Stepwise changes to a minibinder for a bacterial cyclic nucleotide-binding domain-containing protein

The target was a bacterial cyclic nucleotide-binding domain-containing protein: MYEIAERTQTVSKRKGWRKMENASMLEFHADDIILKEGGTYEEMYKIISGSVAVYIRYGEKEEHLIGIYSKSKCFGETNVFSSQPSIYTVVAYGDVCLMRITKDSLEEFIRRNPRNAIDIMQNMVHTNMLMQKNIDLLLDDIYEKRDINKRRTEEMKDKIRQYRMNGFNLLGV

The binder started as: MVTRKEVKDGLRYVLFMISGNDEIINRADSLLDDKDISDDDYIKEGKKVFELVEESGYDLGVADYFIENIN

The two are predicted to dock like this:
Amino acid sequence: MYEIAERTQTVSKRKGWRKMENASMLEFHADDIILKEGGTYEEMYKIISGSVAVYIRYGEKEEHLIGIYSKSKCFGETNVFSSQPSIYTVVAYGDVCLMRITKDSLEEFIRRNPRNAIDIMQNMVHTNMLMQKNIDLLLDDIYEKRDINKRRTEEMKDKIRQYRMNGFNLLGV
Amino acid sequence: MVTRKEVKDGLRYVLFMISGNDEIINRADSLLDDKDISDDDYIKEGKKVFELVEESGYDLGVADYFIENIN
């Protein structure tokens, strides 16, 4: 069960003119985990201030920093547009303010400023292109390793073939 | 009475809902990052940002609230 502690968020305590408009605002401090790899979430975020660090295998020997995302960037869109577990851990890089977008709030977010839909689509296209580039790099590595292994196998077969033809002449049988 | 914290949250909401308008975004960002401004001046400058949001044709309830309640 995915659980965000909305009652501990400062947004739910805010007074004022438009409580509903502030209910999505979340504040995090350095090293707070916002999304955890393998977790199930139904929300995405826009960074309003500060930065987040995006990792795979966070806290493990094989930890990799994917990038630092700063204000105006979004993350977690796959949580809203798919039902897959998060493939990244996202960690606050200092003090950060995020605005939460859920499936329920997405239509209003776009309706109030249709440019927001274009921005989300541009982020998704960029992610697609990055993933395709990563796939191409991995395929090149695989083909290079196959070519090296094939050459080594053929060299070994040639040495064995020559040994079988000439080896009986050494030290006699 | 409108507080600095309320104006700060309003500016954050403006930055959430508005993209593609550099004048509004740059003014809101600059005010959020300003650590040396007095609370009174912060609130007055915040009102100018909300007025710009209104003048630019955005229909955001946050701008209406602050325009009406800051003197």

Every structure and binding effect here, however plausible, was predicted rather than measured.

1. We begin with three swaps in the binder: methionine in place of Asp9, arginine in place of Tyr13 and glutamate in place of Leu60. The variant scored far below its parent, meaning the best design so far. In the first helix, Asp9 and Tyr13 had rested on the target's Met25 and Met99, respectively. No reliable pose emerged, and no single swap could be blamed.

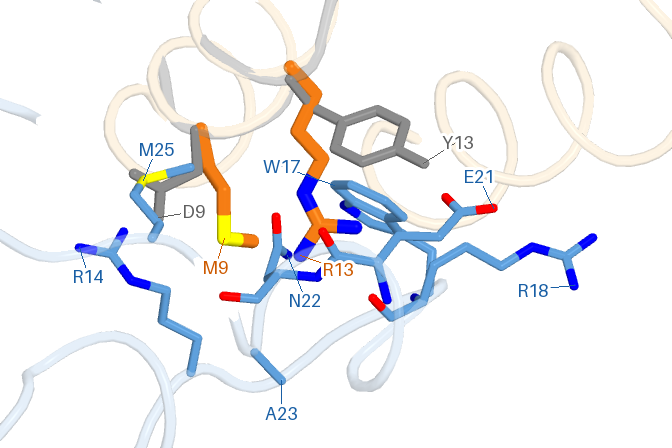
Arginine for Tyr13 and methionine for Asp9, overlaid on the parent's pose near target Trp17 and Met25, with old side chains gray, new ones orange and target residues blue. Here and below, any dashes link polar atoms that lie close in one sampled model; the text follows the consensus of the predictions, so the two can differ.

2. Glutamate in place of Tyr13, alone, scored below the parent. The binder could not be placed with confidence, perhaps because a carboxylate was a poor substitute for an aromatic ring against the target's nonpolar Met99.

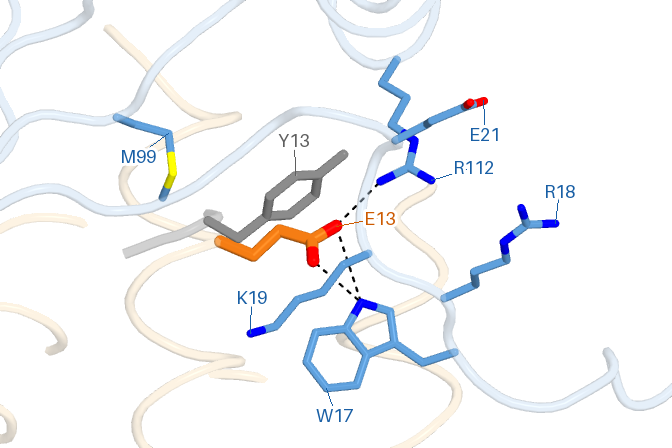
Glutamate for Tyr13, near target Trp17, Glu21 and Met99.

3. Next came alanine in place of Phe16, glutamate in place of Gly61 and phenylalanine in place of Tyr65, which scored below the parent. The pose was uncertain. Phe16 had nestled among the target's Lys46, Ile48, Met99, Ile101 and Phe109, so losing its ring was a likely cause, though never tested alone.

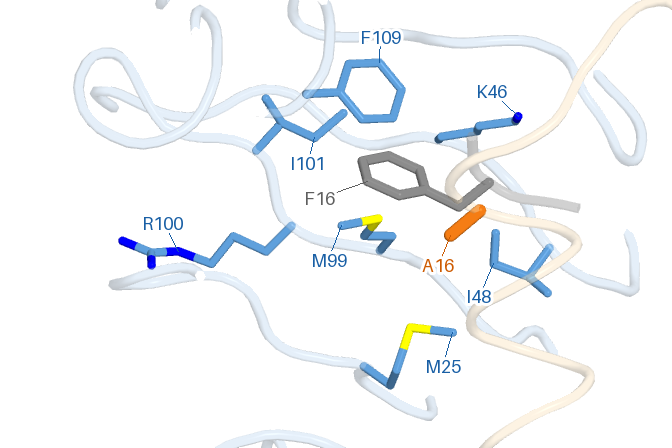
Alanine for Phe16, among target Ile48, Met99, Ile101 and Phe109.

4. Proline in place of Gly61 scored above the parent and was carried forward. Glycine, in the fourth helix, had only grazed the target's Arg112, whereas proline lay against target Lys13, Trp17 and Arg112. Its added surface and stiffer backbone probably outweighed the loss of packing between binder Asp29 and target Lys71.

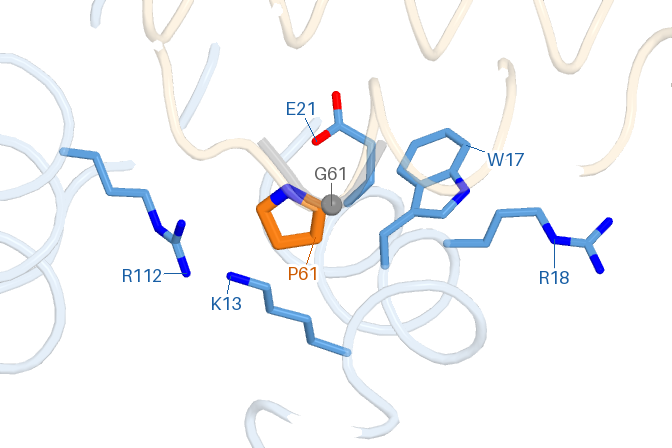
Proline for Gly61, beside target Lys13, Trp17 and Arg112.

5. With lysine in place of Arg12 and tyrosine in place of Met17, the design scored above the parent, and both first-helix swaps stayed. Lysine preserved arginine's packing and its salt bridge to target Glu27. Tyrosine kept methionine's contacts, including target Phe109 and Arg112, and added packing and a hydrogen bond with target Glu21. Binder Tyr13 also gained contact with the target's Trp17, Met25 and Ala23 backbone. The contacts pointed toward the new tyrosine, but did not prove it responsible.

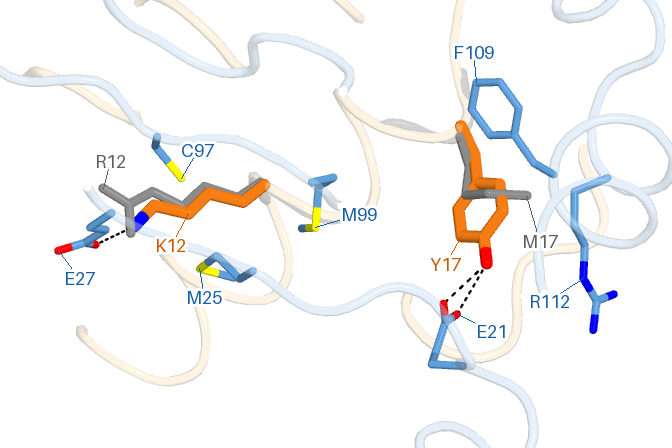
Tyrosine for Met17 and lysine for Arg12, with target Glu21, Glu27 and Phe109.

6. This step put methionine in place of Tyr17, phenylalanine in place of Leu52 and aspartate in place of Pro61, and scored far below the parent. Position 17 lost target Glu21, and binder Tyr13 lost target Ala23, Met25 and Met99. New salt bridges, including one from Asp61 to target Arg112, apparently could not compensate. Position 52 made no lasting contact either way.

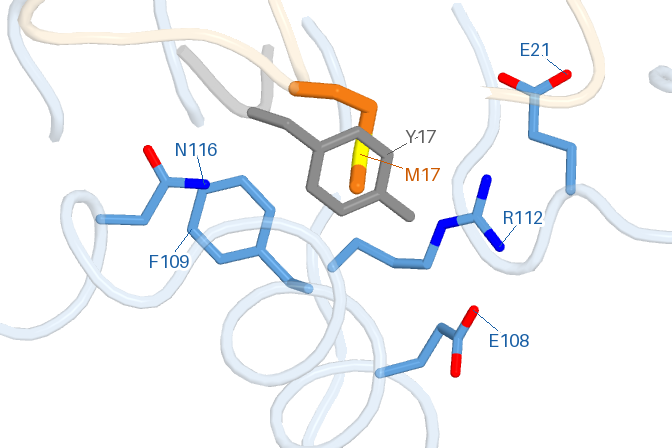
Methionine for Tyr17, near target Glu21, Phe109 and Arg112.

7. Aspartate in place of Glu6, serine in place of Leu32 and serine in place of Asp36 together scored above the parent, and all were kept. Glu6, in the first helix, had merely brushed target Arg14, while the shorter aspartate formed a salt bridge with target Arg18. That pairing plausibly helped, even though binder Lys5 now sat near the same positive charge. Neither serine touched the target consistently, but indirect effects remained possible.

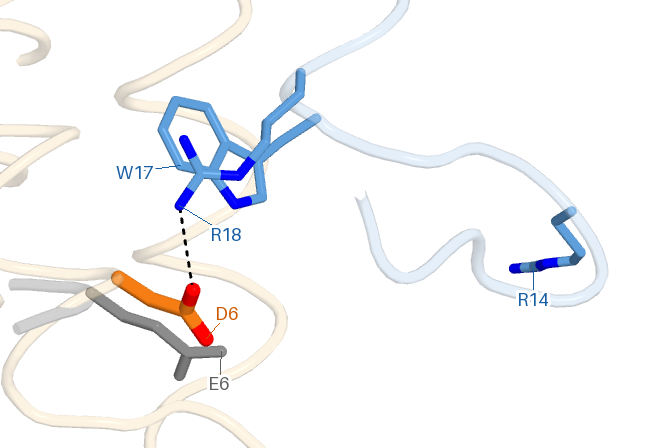
Aspartate for Glu6, with target Arg14, Trp17 and Arg18.

8. Then came leucine in place of Asp9, glutamine in place of Tyr17 and proline in place of Asp59. The result scored far below the parent and had no dependable pose. In the parent, Asp9 paired with target Arg18, and the loop residue Asp59 with target Arg112. Removing both acids along with an aromatic ring probably cost too much.

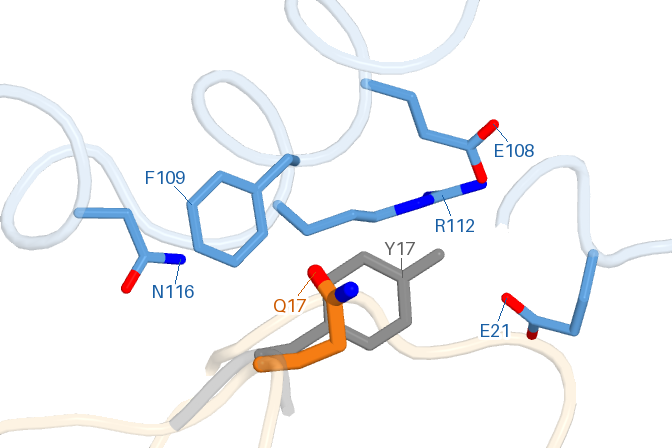
Glutamine for Tyr17, overlaid on the parent's pose near target Glu21 and Phe109.

9. A variant with asparagine in place of Asp9 and phenylalanine in place of Tyr65 scored below the parent. Asparagine still touched target Met25 but lost Trp17 and the Arg18 salt bridge, suggesting that similar size could not replace charge. However, the ring at position 65 also moved from target Trp17 to Arg14 and Gly16, so either swap could have mattered.

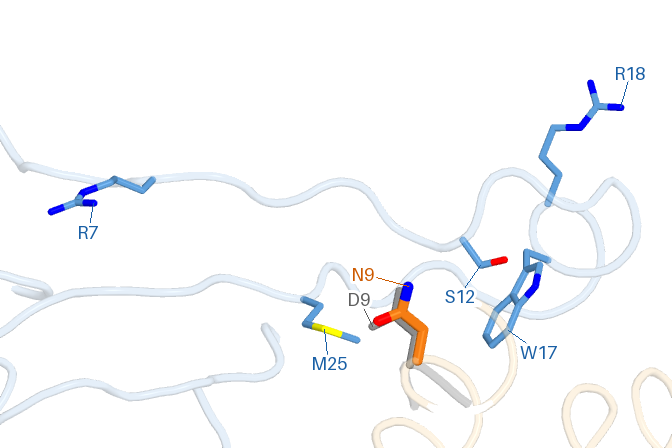
Asparagine for Asp9, near target Trp17, Arg18 and Met25.

10. Leucine in place of Asp9, valine in place of Leu15 and tryptophan in place of Asp59 scored far below the parent. Without a trustworthy pose, the cause stayed unclear. The acids that had paired with target Arg18 and Arg112 were gone again, and valine offered less reach toward target Ile48.

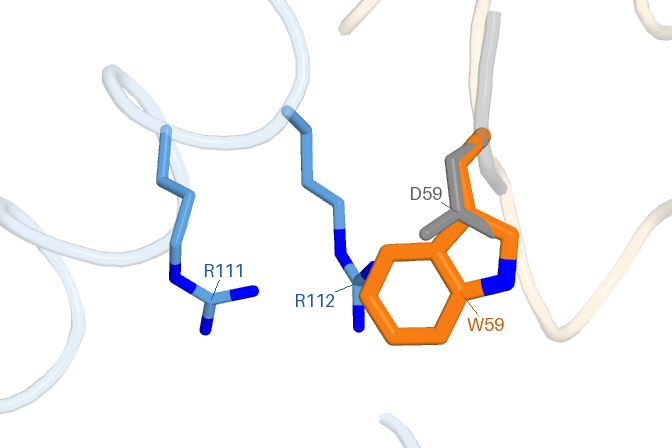
Tryptophan for Asp59, overlaid on the parent's pose beside target Arg111 and Arg112.

11. With just glycine in place of Leu15, the design scored far below the parent. Leucine had leaned on target Ile48 while its backbone hydrogen-bonded to target Lys46, and the variant found no convincing placement. Glycine removed the side chain and may also have loosened the helix that positioned this bond.

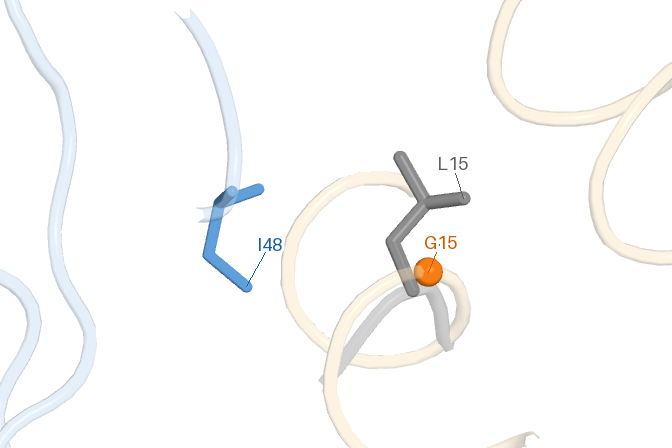
Glycine for Leu15, overlaid on the parent's pose beside target Ile48.

12. The next step combined aspartate in place of Pro61 with phenylalanine in place of Tyr65, scoring far below the parent. Aspartate traded proline's packing on target Met20 and Arg112 for a salt bridge to that arginine, and came near the like charge of target Glu21. Binder Asp59 lost its hydrogen bond and salt bridge to the arginine. These changes plausibly hurt, although Phe65 still touched target Trp17.

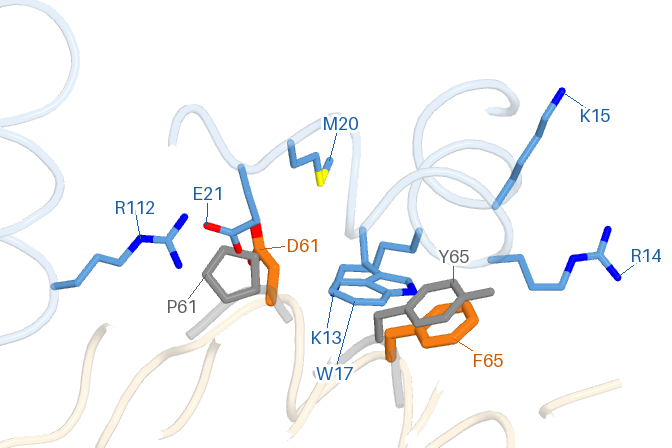
Aspartate for Pro61 and phenylalanine for Tyr65, with target Trp17, Glu21 and Arg112.

13. Leucine in place of Asp9 returned, now with histidine in place of Tyr17 and glutamine in place of Leu60. This scored far below the parent, and the pose was unresolved. The old residues had engaged target Arg18, Glu21 and Arg112, respectively, and disturbing any of those contacts could have contributed.

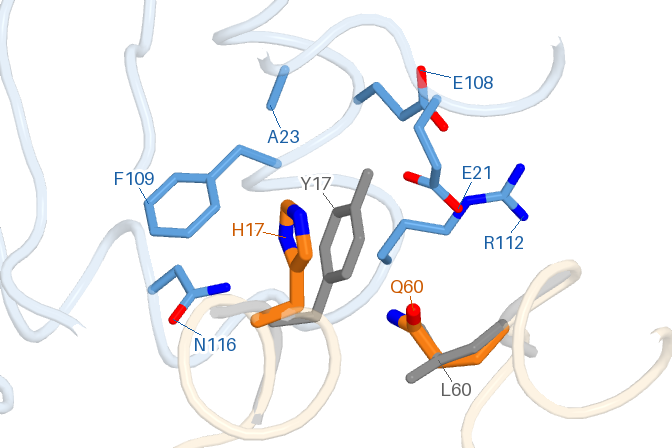
Histidine for Tyr17 and glutamine for Leu60, overlaid on the parent's pose near target Glu21 and Arg112.

14. By itself, aspartate in place of Pro61 scored below the parent. It kept contact with target Met20 and formed a salt bridge with target Arg112, but binder Asp59 lost its own bridge there. The acids seemingly competed for one partner, leaving little return for giving up proline's rigid ring.

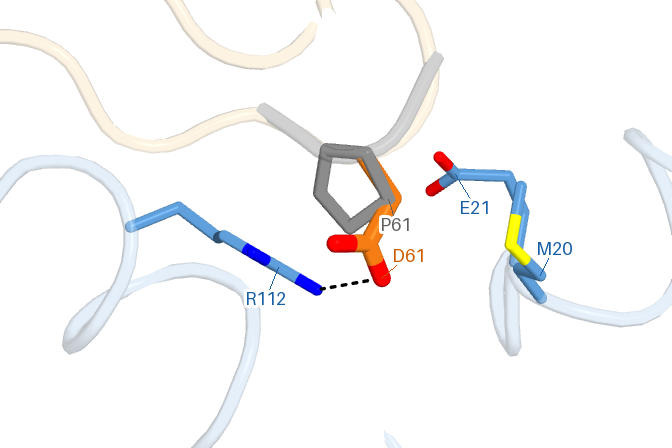
Aspartate for Pro61, near target Met20, Glu21 and Arg112.

15. Tryptophan in place of Asp9 gave a design that scored below the parent. Despite its bulk, tryptophan kept only target Met25, losing Trp17 and the Arg18 salt bridge, and binder Tyr17 no longer packed against target Glu21. This lone swap suggested that a small acid suited the site better than a large ring.

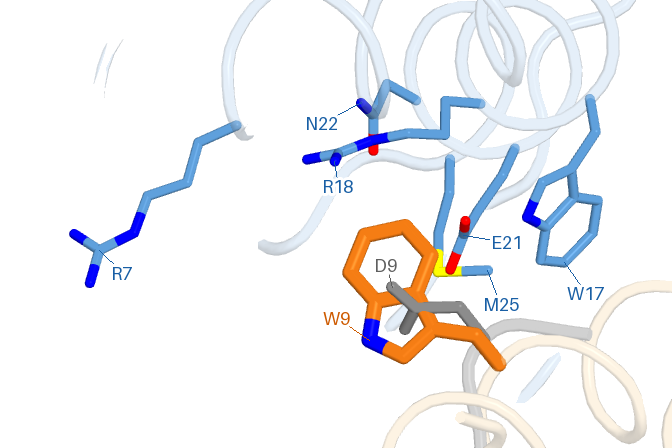
Tryptophan for Asp9, with target Trp17, Arg18 and Met25.

16. Phenylalanine in place of Tyr13, together with tyrosine in place of Pro61, scored below the parent. Lacking the hydroxyl, Phe13 lost the hydrogen bond to the target's Ala23 backbone, and it exchanged target Met25 for Arg18. Tyr61 kept target Met20 but lost Arg112, while binder Phe16 slipped off target Ile48. Either swap could have been costly.

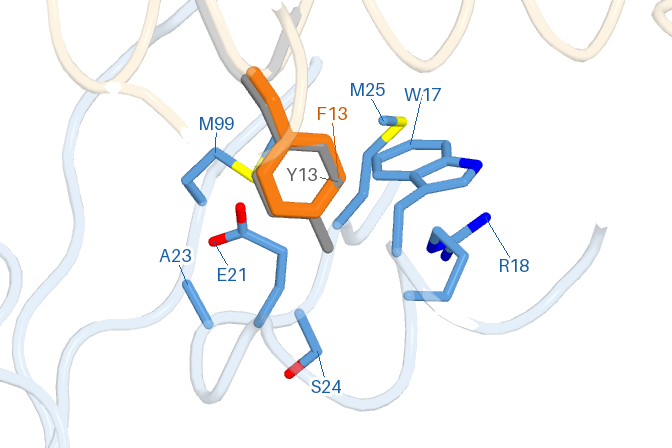
Phenylalanine for Tyr13, near target Trp17, Ala23 and Met99.

17. Arginine in place of Tyr17, asparagine in place of Tyr58 and threonine in place of Asp59 scored far below the parent. No firm pose was available to explain why. Arginine may have been repelled by target Arg112, just as that residue lost its acidic partner, and the ring that had rested on target Asn113 was gone too.

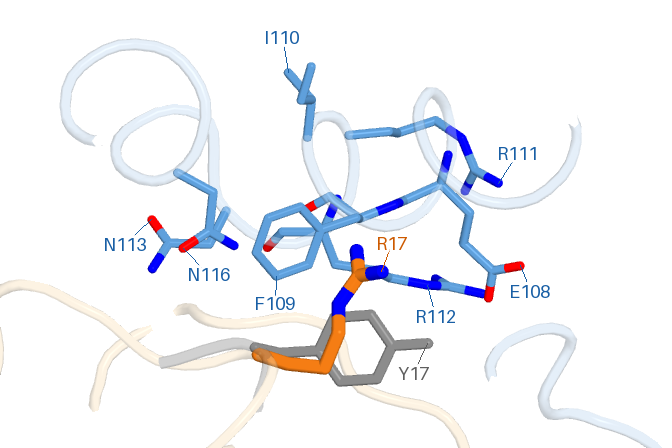
Arginine for Tyr17, overlaid on the parent's pose near target Phe109, Arg112 and Asn113.

The best design came from step 7 and scored far above the start, with a confidently predicted interface. It carried Asp6, Lys12, Tyr17, Ser32, Ser36 and Pro61: MVTRKDVKDGLKYVLFYISGNDEIINRADSLSDDKSISDDDYIKEGKKVFELVEESGYDLPVADYFIENIN

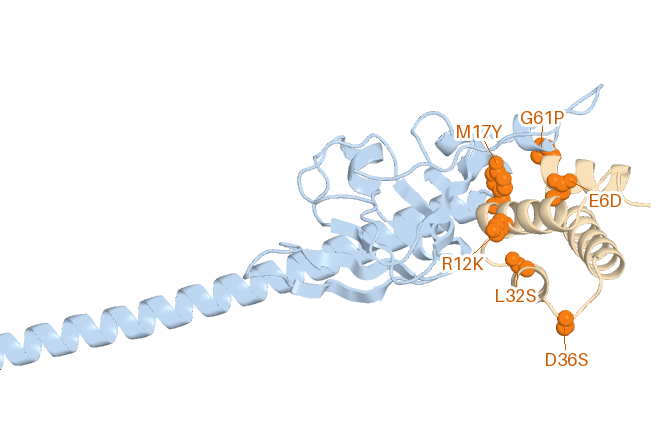
The final complex, with the target pale blue, the binder pale orange and side chains changed from the start as orange spheres.

So what did this target want? The predictions favored a first helix with nonpolar bulk: Leu15 against target Ile48, and Phe16 among target Ile48, Met99, Ile101 and Phe109. They favored tyrosines at binder positions 13 and 17, which packed while hydrogen-bonding to the target's Ala23 backbone and Glu21, respectively. Around these sat complementary charges: binder Asp6 and Asp9 for target Arg18, binder Lys12 for target Glu27, and binder Asp59 for target Arg112. In the fourth helix, proline suited position 61, while Val62, Tyr65 and Phe66 covered target Trp17.

The clearest things to avoid, judging from single swaps, were glycine at 15, glutamate at 13, tryptophan at 9 and a competing aspartate at 61. The other predicted preferences rested on combined swaps or modelled contacts alone, and were less certain.